The starting design was a 67-residue helical minibinder directed against a GIY-YIG domain-containing protein from the FCB group of bacteria. The target sequence used may represent a single domain of that protein.

Target sequence: MPFWVYILKSRTEDRYYIGSTQNLKKRLEEHNSKKKRWTSRFQPWEIMYSEAFSNRGEAVKRERMLKSKEGIKEKLQIIEKSNQVEHP

Starting binder sequence: MSAEKLLEDFKNVMKEGTKDDAENFMMNTKFPEMAELLAKLEKASPETRRIIRKLKRLSKKYRRKYQ

Folding the sequences together gives this model.
């Protein structure tokens, strides 16, 4: 079973959320539910990027990299590519 | 974004959010950098300067707790 690293994009604000999970669909539903008070301000969320790993440690390491200063360039590249695909 | 709004959001994420939520908040707001920038604008009212100093203390406290 894969471990997923994901980036969510808020549809209401210019805001992103990075996390990891074993179930992308369930995690997205949780972020869009009324139960999670802090993130509910930015609903709805949509998945803009996901990446699979066979190992939890590798997924956690990737998540930390994307959240860090060292990973900011790659994070911005991922975000930019995803926005280009949406060609409105 | 005002200093008051940033402080309120920080309080909310520290009170209601998970560790992941706090990490994402710090990333999205660039909280340490924003607190430093706001401190350089200390020509604002004494009230605003007090809020900025509190943000700097909370940013440091967050790093020790979750880093």
């Amino acid at each position: 079973m894969p471990f997923w690293v994901y980036i969510l994009k808020s549809r209401t604000e210019d805001r992103y959320y990075i996390g990891s999970t074993q179930n992308l669909k369930k995690r997205l539903e949780e972020h869009n539910s009324k139960k999670k008070r802090w993130t509910s301000r930015f609903q709805p969320w949509e998945i803009m990027y996901s990446e699979a790993f066979s190992n939890r440690g590798e997924a956690v390491k990737r998540e930390r990299m994307l959240k860090s200063k060292e990973g900011i360039k790659e994070k911005l590249q991922i975000i930019e590519k995803s926005n280009q695909v949406e060609h409105p | 974004m005002s200093a008051e709004k940033l402080l309120e959001d920080f309080k909310n994420v520290m009170k209601e959010g998970t560790k992941d939520d706090a990490e994402n908040f710090m990333m999205n707001t660039k909280f340490p950098e924003m607190a430093e920038l706001l401190a350089k604008l200390e020509k604002a009212s004494p009230e605003t300067r007090r809020i900025i100093r509190k943000l700097k203390r909370l940013s440091k406290k967050y790093r020790r707790k979750y880093q």

The binder met the target with two helices. On the first, V13 rested against target W38, and D9 formed a salt bridge with target R41, which also lay near the like-charged binder K5. The second helix lay against a target strand: binder D21 hydrogen-bonded to Y17, N24 to the backbone of I18, and N28 to the backbone of Y16. Binder D21 and F25 also touched target W38, while M27 lay against target I18, K67 and K75. Binder D20 and E23 paired with target K67, although both were close to the acidic E63, and binder E33 paired with target K69.

All structures and binding outcomes described here were predicted by computation, and none came from an assay. Each mutant was made from, and compared with, the best design up to that point, termed the reference.

## Mutant 1: position 24

The first mutation was N to L at position 24, in the second helix, where the asparagine had touched target Y17 and bonded to the I18 backbone. The model suggested that this greatly hindered recognition of the target. No reliable binding arrangement emerged. Leucine is similar in size but cannot hydrogen-bond through its side chain, so it probably left a target backbone group without a partner.

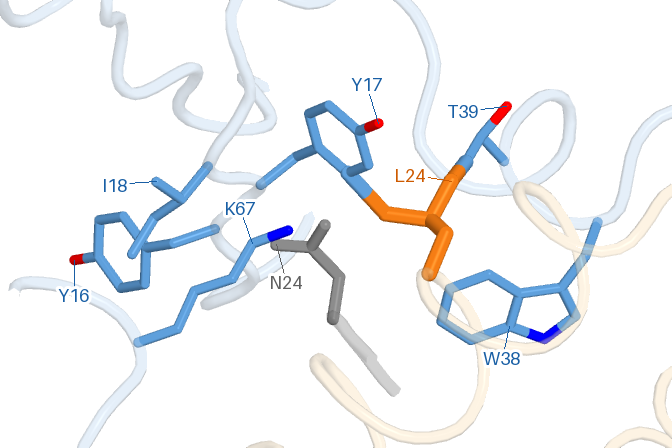
N to L at position 24 beside target Y16, Y17 and I18, with the old side chain in gray, the new one in orange and target residues in blue. In every panel, a dashed line is a polar contact in that particular model; the text goes by what most predictions agree on, which may be fewer bonds.

## Mutant 2: position 24

The same link to the target I18 backbone was altered by N to D at position 24. One would expect this mutant to bind more weakly than the reference. Its placement was uncertain. Aspartate keeps the shape of asparagine but adds a charge and cannot donate a hydrogen bond, which suggested that shape alone was insufficient.

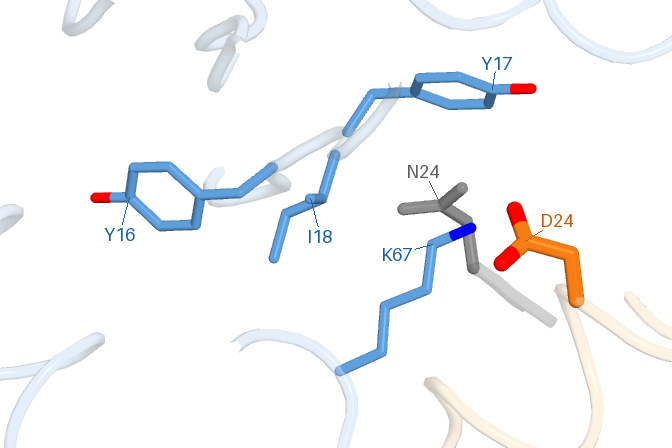
N to D at position 24, overlaid on the earlier design's pose, with target Y17 and I18.

## Mutant 3: position 24

Next, N to E at position 24 replaced the asparagine beside target Y17 and I18 with a longer acid. The complex was predicted to hold together less tightly than the reference. Its geometry was again unresolved. Like leucine and aspartate, glutamate lacks a side-chain donor, a plausible common cause.

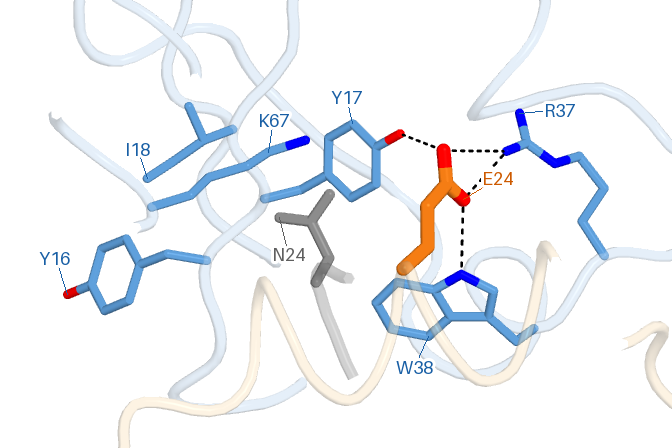
N to E at position 24, with target Y17, I18 and K67.

## Mutant 4: position 28

One turn further along, N to L at position 28 removed a hydrogen bond to the backbone of target Y16. The change was predicted to help binding, and the mutant became the reference. The leucine lay against target R15. Elsewhere, binder K5 and D9 gained salt bridges with target E13 and R15, respectively, and binder K30 met target K69, which lost its pairing with binder E33. Leucine favors helices and can cover the nonpolar stem of an arginine; this, with the new charge pairs, may have outweighed the lost bond.

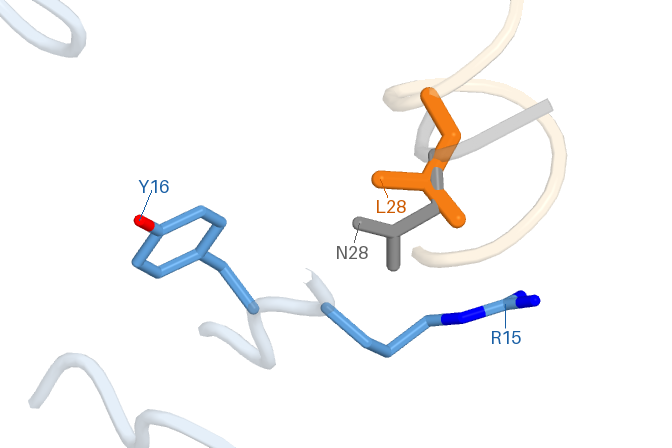
N to L at position 28, with target R15 and Y16.

## Mutant 5: positions 9 and 13

Two first-helix mutations were combined, D to E at position 9 and V to W at position 13. Both original residues had touched target W38, and D9 had also hydrogen-bonded to it and paired with target R15. All told, the mutant was predicted to bind far more weakly. It could not be docked with confidence. Two larger side chains may have crowded W38, but their effects could not be separated here.

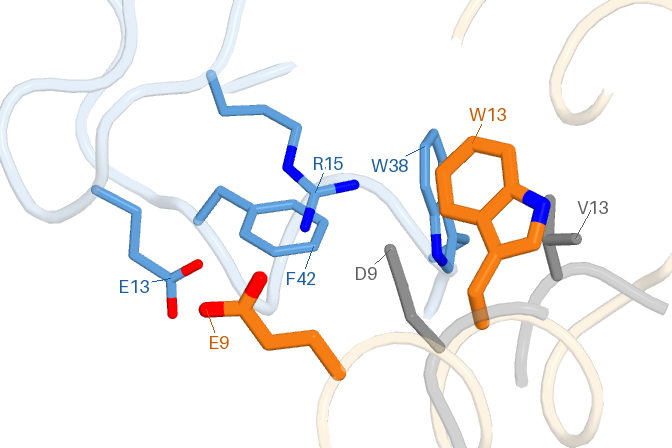
D to E at position 9 and V to W at position 13, overlaid on the earlier pose, with target R15, W38 and F42.

## Mutant 6: position 30

In the second helix, K to Q at position 30 replaced a lysine lying against target K69 and I72. The model suggested that this enhanced recognition, and it was carried forward alongside L28. The glutamine still touched K69 but no longer I72. Removing a positive charge beside a target lysine probably relieved repulsion.

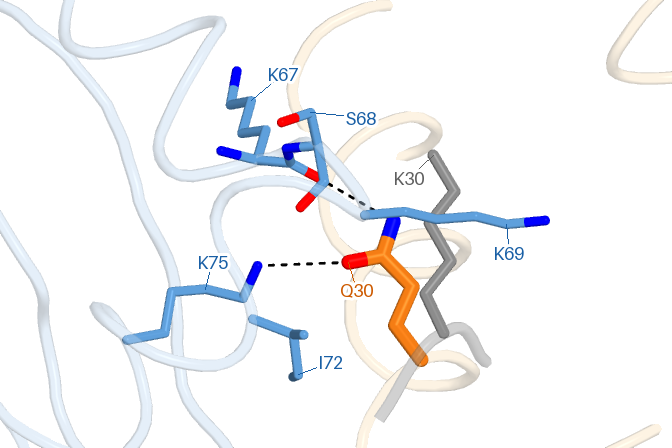
K to Q at position 30, with target K69, I72 and K75.

## Mutant 7: positions 21 and 33

This mutant combined D to G at position 21 with E to F at position 33. Binder D21 had bonded to target Y17 and touched W38, while E33 lay near the like-charged target D14. One would expect much weaker binding than with the reference. No dependable complex was obtained. Glycine removes the side-chain contacts and tends to loosen helices, although the phenylalanine may also have contributed.

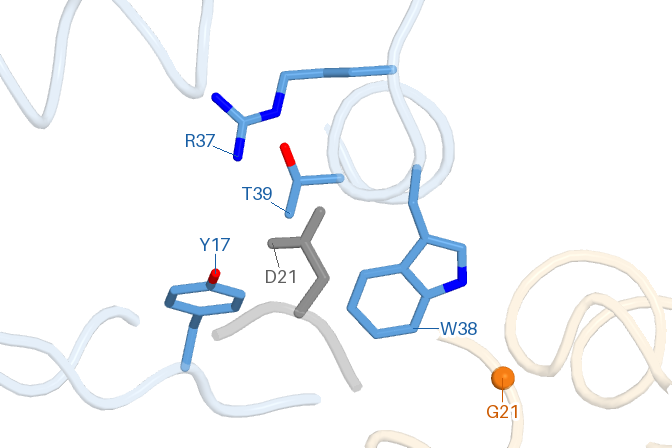
D to G at position 21, overlaid on the earlier pose, with target Y17 and W38.

## Mutant 8: position 13

Here V to W at position 13 was made alone, replacing the valine against target W38. The modelled complex bound far less tightly than the reference. The binder found no clear seat on the target. This mutation was therefore enough to account for the outcome of mutant 5, probably because a tryptophan could not fit the space that valine occupied.

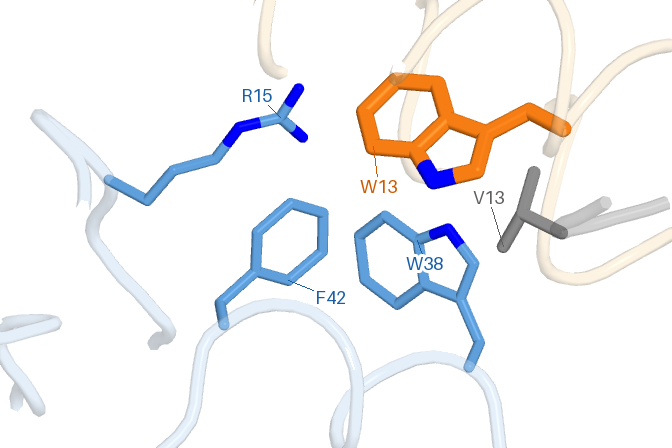
V to W at position 13, overlaid on the earlier pose, with target R15, W38 and F42.

## Mutant 9: positions 9 and 31

D to P at position 9 was paired with F to L at position 31. The aspartate had engaged target R15 and W38, and the phenylalanine had nestled among target Y16, I72, K75, L76 and I79. Together the changes were predicted to hurt binding severely. The interface could not be reliably modelled. Proline disrupts helices and forms no salt bridge, while leucine would fill less of the largely nonpolar patch; either could have been responsible.

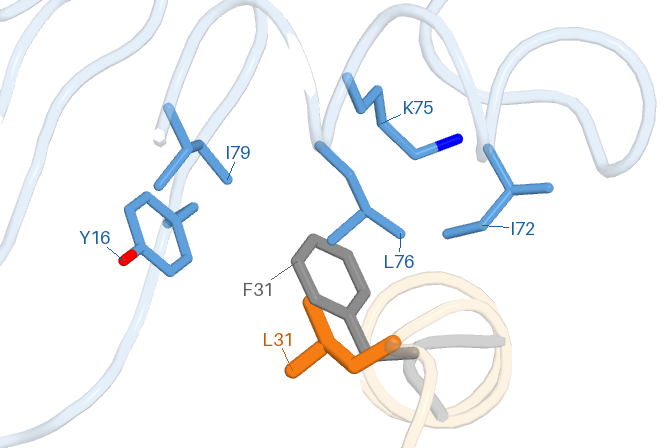
F to L at position 31, overlaid on the earlier pose, with target Y16, I72, K75, L76 and I79.

## Mutant 10: position 9

On its own, D to E at position 9 lengthened the acid that paired with target R15 and hydrogen-bonded to W38. All told, the mutant was expected to bind more weakly. The glutamate kept the salt bridge and still touched W38, but the hydrogen bond disappeared, and binder L28 exchanged its contact with R15 for one with W38. The extra methylene apparently disturbed the local fit despite preserving the charge.

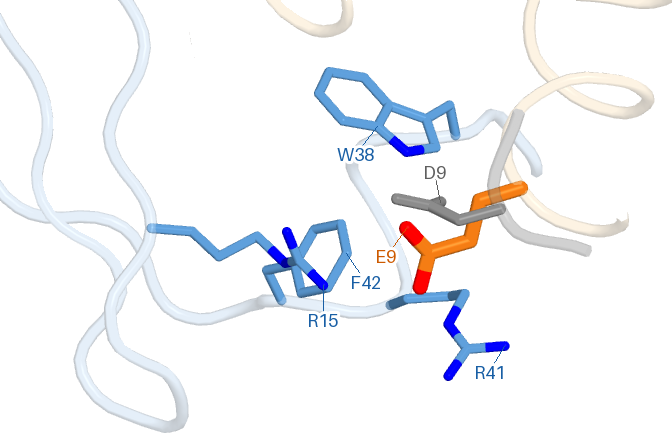
D to E at position 9, with target R15, W38 and R41.

## Mutant 11: position 18

In the loop between the two helices, T to D at position 18 replaced a threonine that only grazed target Y17. The model suggested that this hindered recognition. The aspartate made equally slight contact, and the distant salt bridge between binder K5 and target E13 was lost. The local contacts offered no clear explanation.

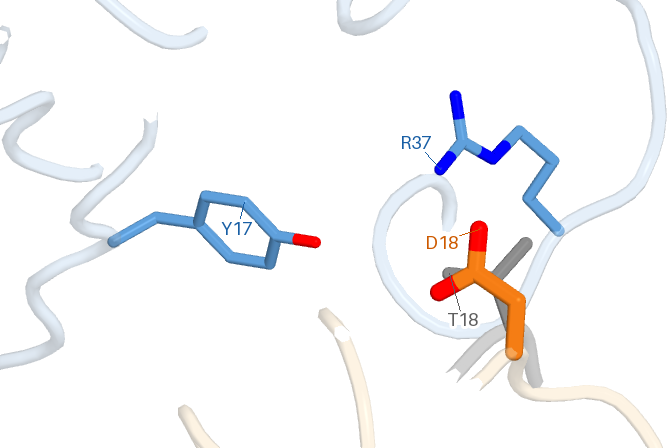
T to D at position 18, with target Y17 and R37.

## Mutant 12: position 20

D to R at position 20 reversed a charge that had paired with target K67 while lying near target E63. One would expect this mutant to bind much more weakly than the reference. Its position on the target was poorly defined. Although arginine might have complemented E63, its bulk and its repulsion from K67 probably mattered more.

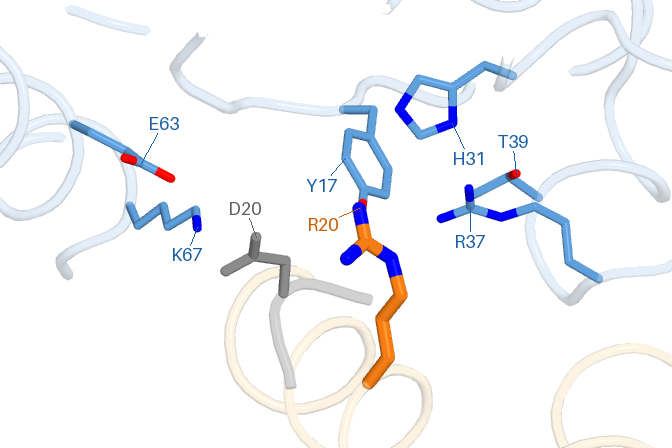
D to R at position 20, overlaid on the earlier pose, with target R37, E63 and K67.

## Mutant 13: position 33

E to I at position 33 removed the binder acid near target D14. The complex was computed to bind less tightly than the reference. The isoleucine made no persistent contact with the target, and binder D9 lost its hydrogen bond and packing with W38. Any relief of repulsion evidently did not suffice, and the link to that distant loss was unclear.

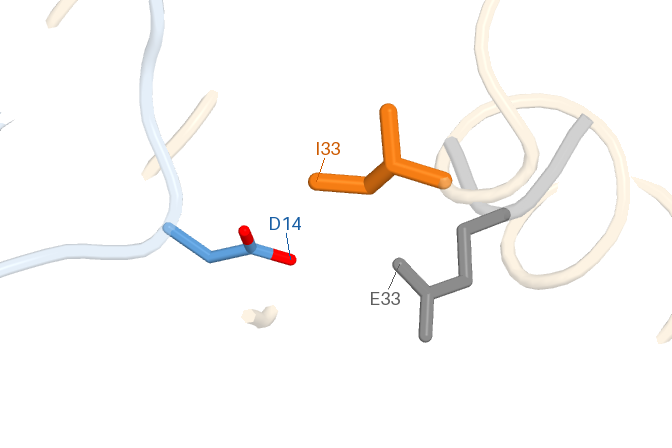
E to I at position 33, with target D14.

## Mutant 14: position 16

In the first helix, E to L at position 16 replaced a glutamate that formed a salt bridge with target R41. The change was predicted to hurt binding greatly. No trustworthy arrangement was found. Leucine cannot offset the arginine's charge, so the helix may have lost an anchor.

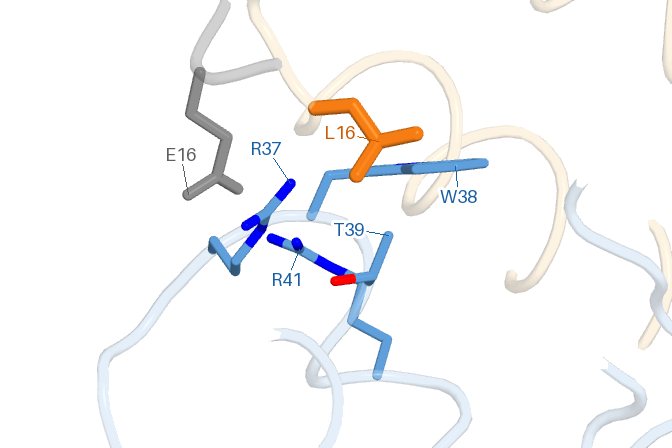
E to L at position 16, overlaid on the earlier pose, with target W38 and R41.

## Mutant 15: positions 30 and 36

Q to F at position 30 was combined with E to A at position 36, both in the second helix. The glutamine had touched target K69, whereas the glutamate had no lasting target contact. All told, the mutant was predicted to bind far more strongly, and it became the reference.

Neither new residue touched the target consistently, but the binder shifted. Binder M27 left target I18 and gained S68, binder D9 lost its contacts with W38, and binder K5 and D9 approached the like-charged target R15 and E13, respectively. These contacts did not explain the gain. The mutations may have acted through the binder's own helical structure or packing, and neither could be credited alone.

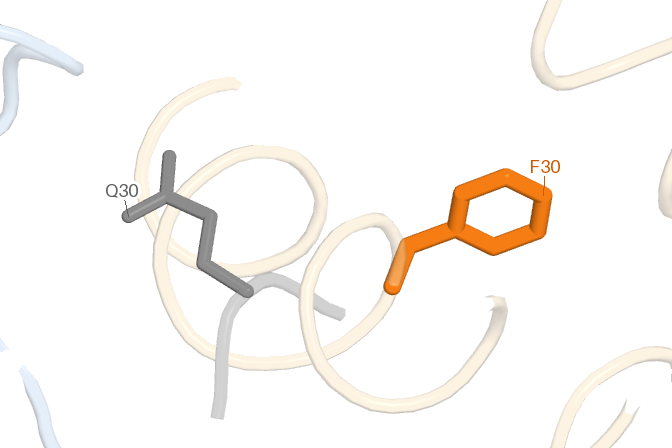
Q to F at position 30, with the old binder overlaid on the new pose and no target residue close enough to be drawn.

## Mutant 16: position 24

In the new reference, N to V at position 24 replaced an asparagine that touched target Y17 and I18 and still bonded to the I18 backbone. The model suggested that this strongly hindered recognition. The binder could not be placed with any certainty. As with the other substitutions here, loss of the amide was the likely cause, and the two nonpolar replacements had fared worse against their references than the two acids.

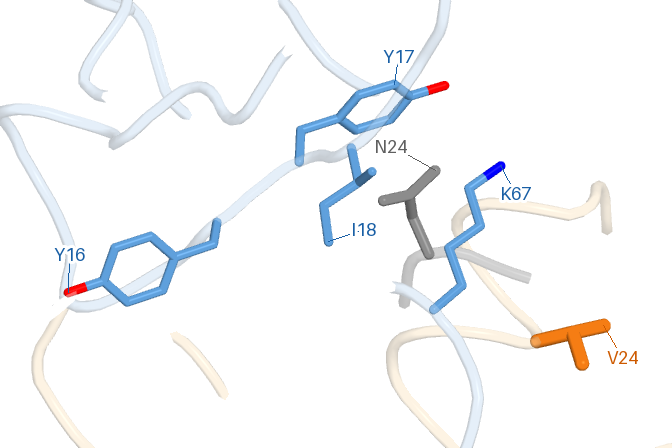
N to V at position 24, overlaid on the earlier pose, with target Y16, Y17 and I18.

## Mutant 17: positions 5 and 21

K to Q at position 5 accompanied D to L at position 21. The lysine had paired with target E13 while lying near R15, and the aspartate had bonded to target Y17 and touched W38. One would expect far weaker binding than with the reference. No convincing complex resulted. Each mutation removed the basis of a polar interaction, so the loss could not be assigned to one.

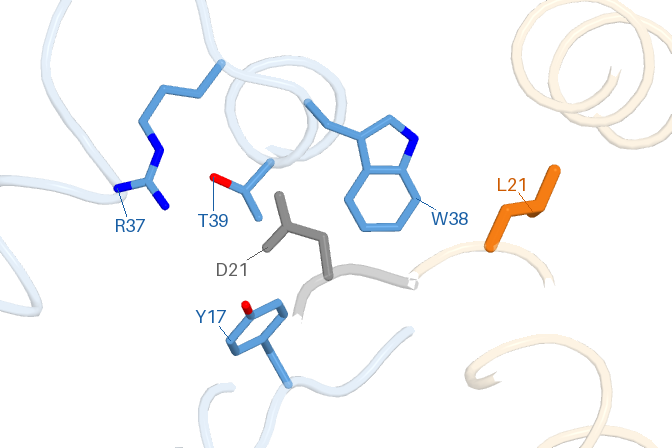
D to L at position 21, overlaid on the earlier pose, with target Y17 and W38.

## Mutant 18: positions 16 and 21

E to D at position 16 was combined with D to F at position 21. Both original residues had touched target W38, with E16 also pairing with R41 and D21 bonding to Y17. The complex was predicted to bind far less tightly than the reference. Its arrangement remained uncertain. The shorter acid may have reached R41 poorly, while phenylalanine would add bulk and forfeit the bond to Y17.

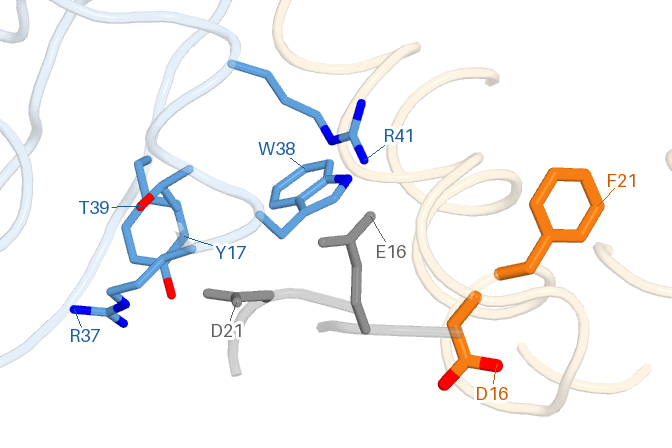
E to D at position 16 and D to F at position 21, overlaid on the earlier pose, with target Y17, W38 and R41.

## The final design and the target's preferences

The best design overall was mutant 15, which had a confidently modelled interface and was predicted to bind far better than the start. Its net changes were N to L at position 28, K to F at position 30 (by way of Q), and E to A at position 36.

Final binder sequence: MSAEKLLEDFKNVMKEGTKDDAENFMMLTFFPEMAALLAKLEKASPETRRIIRKLKRLSKKYRRKYQ

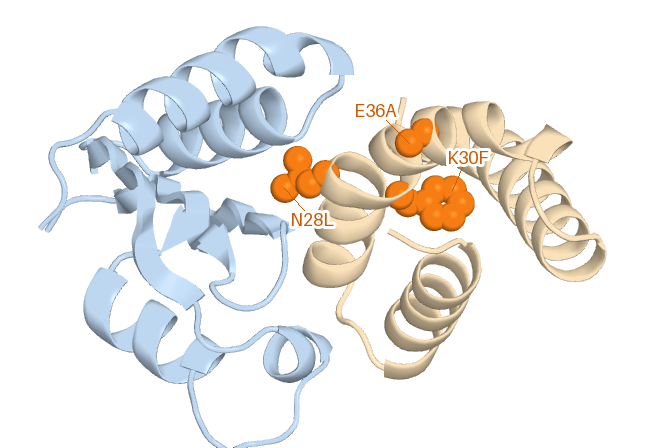
The whole final complex, with the target in pale blue, the binder in pale orange and side chains that differ from the start as orange spheres.

The predictions favored a binder that gripped target Y17 and I18 with small polar side chains and fitted closely around target W38. Binder position 24 needed asparagine, with acidic and nonpolar replacements both disfavored. Aspartate at 21 also appeared important, although it was only ever changed alongside another residue. Against W38, compact valine was preferred to tryptophan at binder position 13, with F25 adding contact. Leucine was favored at 28, where it finally lay against target Y16, I18 and K75, next to binder M27, which touched target K67, S68 and K69.

Around this center, the predictions favored acids facing the target's basic residues: binder D9 toward R15, E16 toward R41, and D20 and the unaltered E23 toward K67, although only E23 kept that last salt bridge in the final complex. They also favored an uncharged residue at binder position 30, best as phenylalanine combined with alanine at 36. The changes to avoid were added bulk against target W38, a longer acid at binder position 9, a nonpolar residue at 16 or 33, an acid at 18, a positive charge at 20 or 30 and, above all, loss of the amide at 24.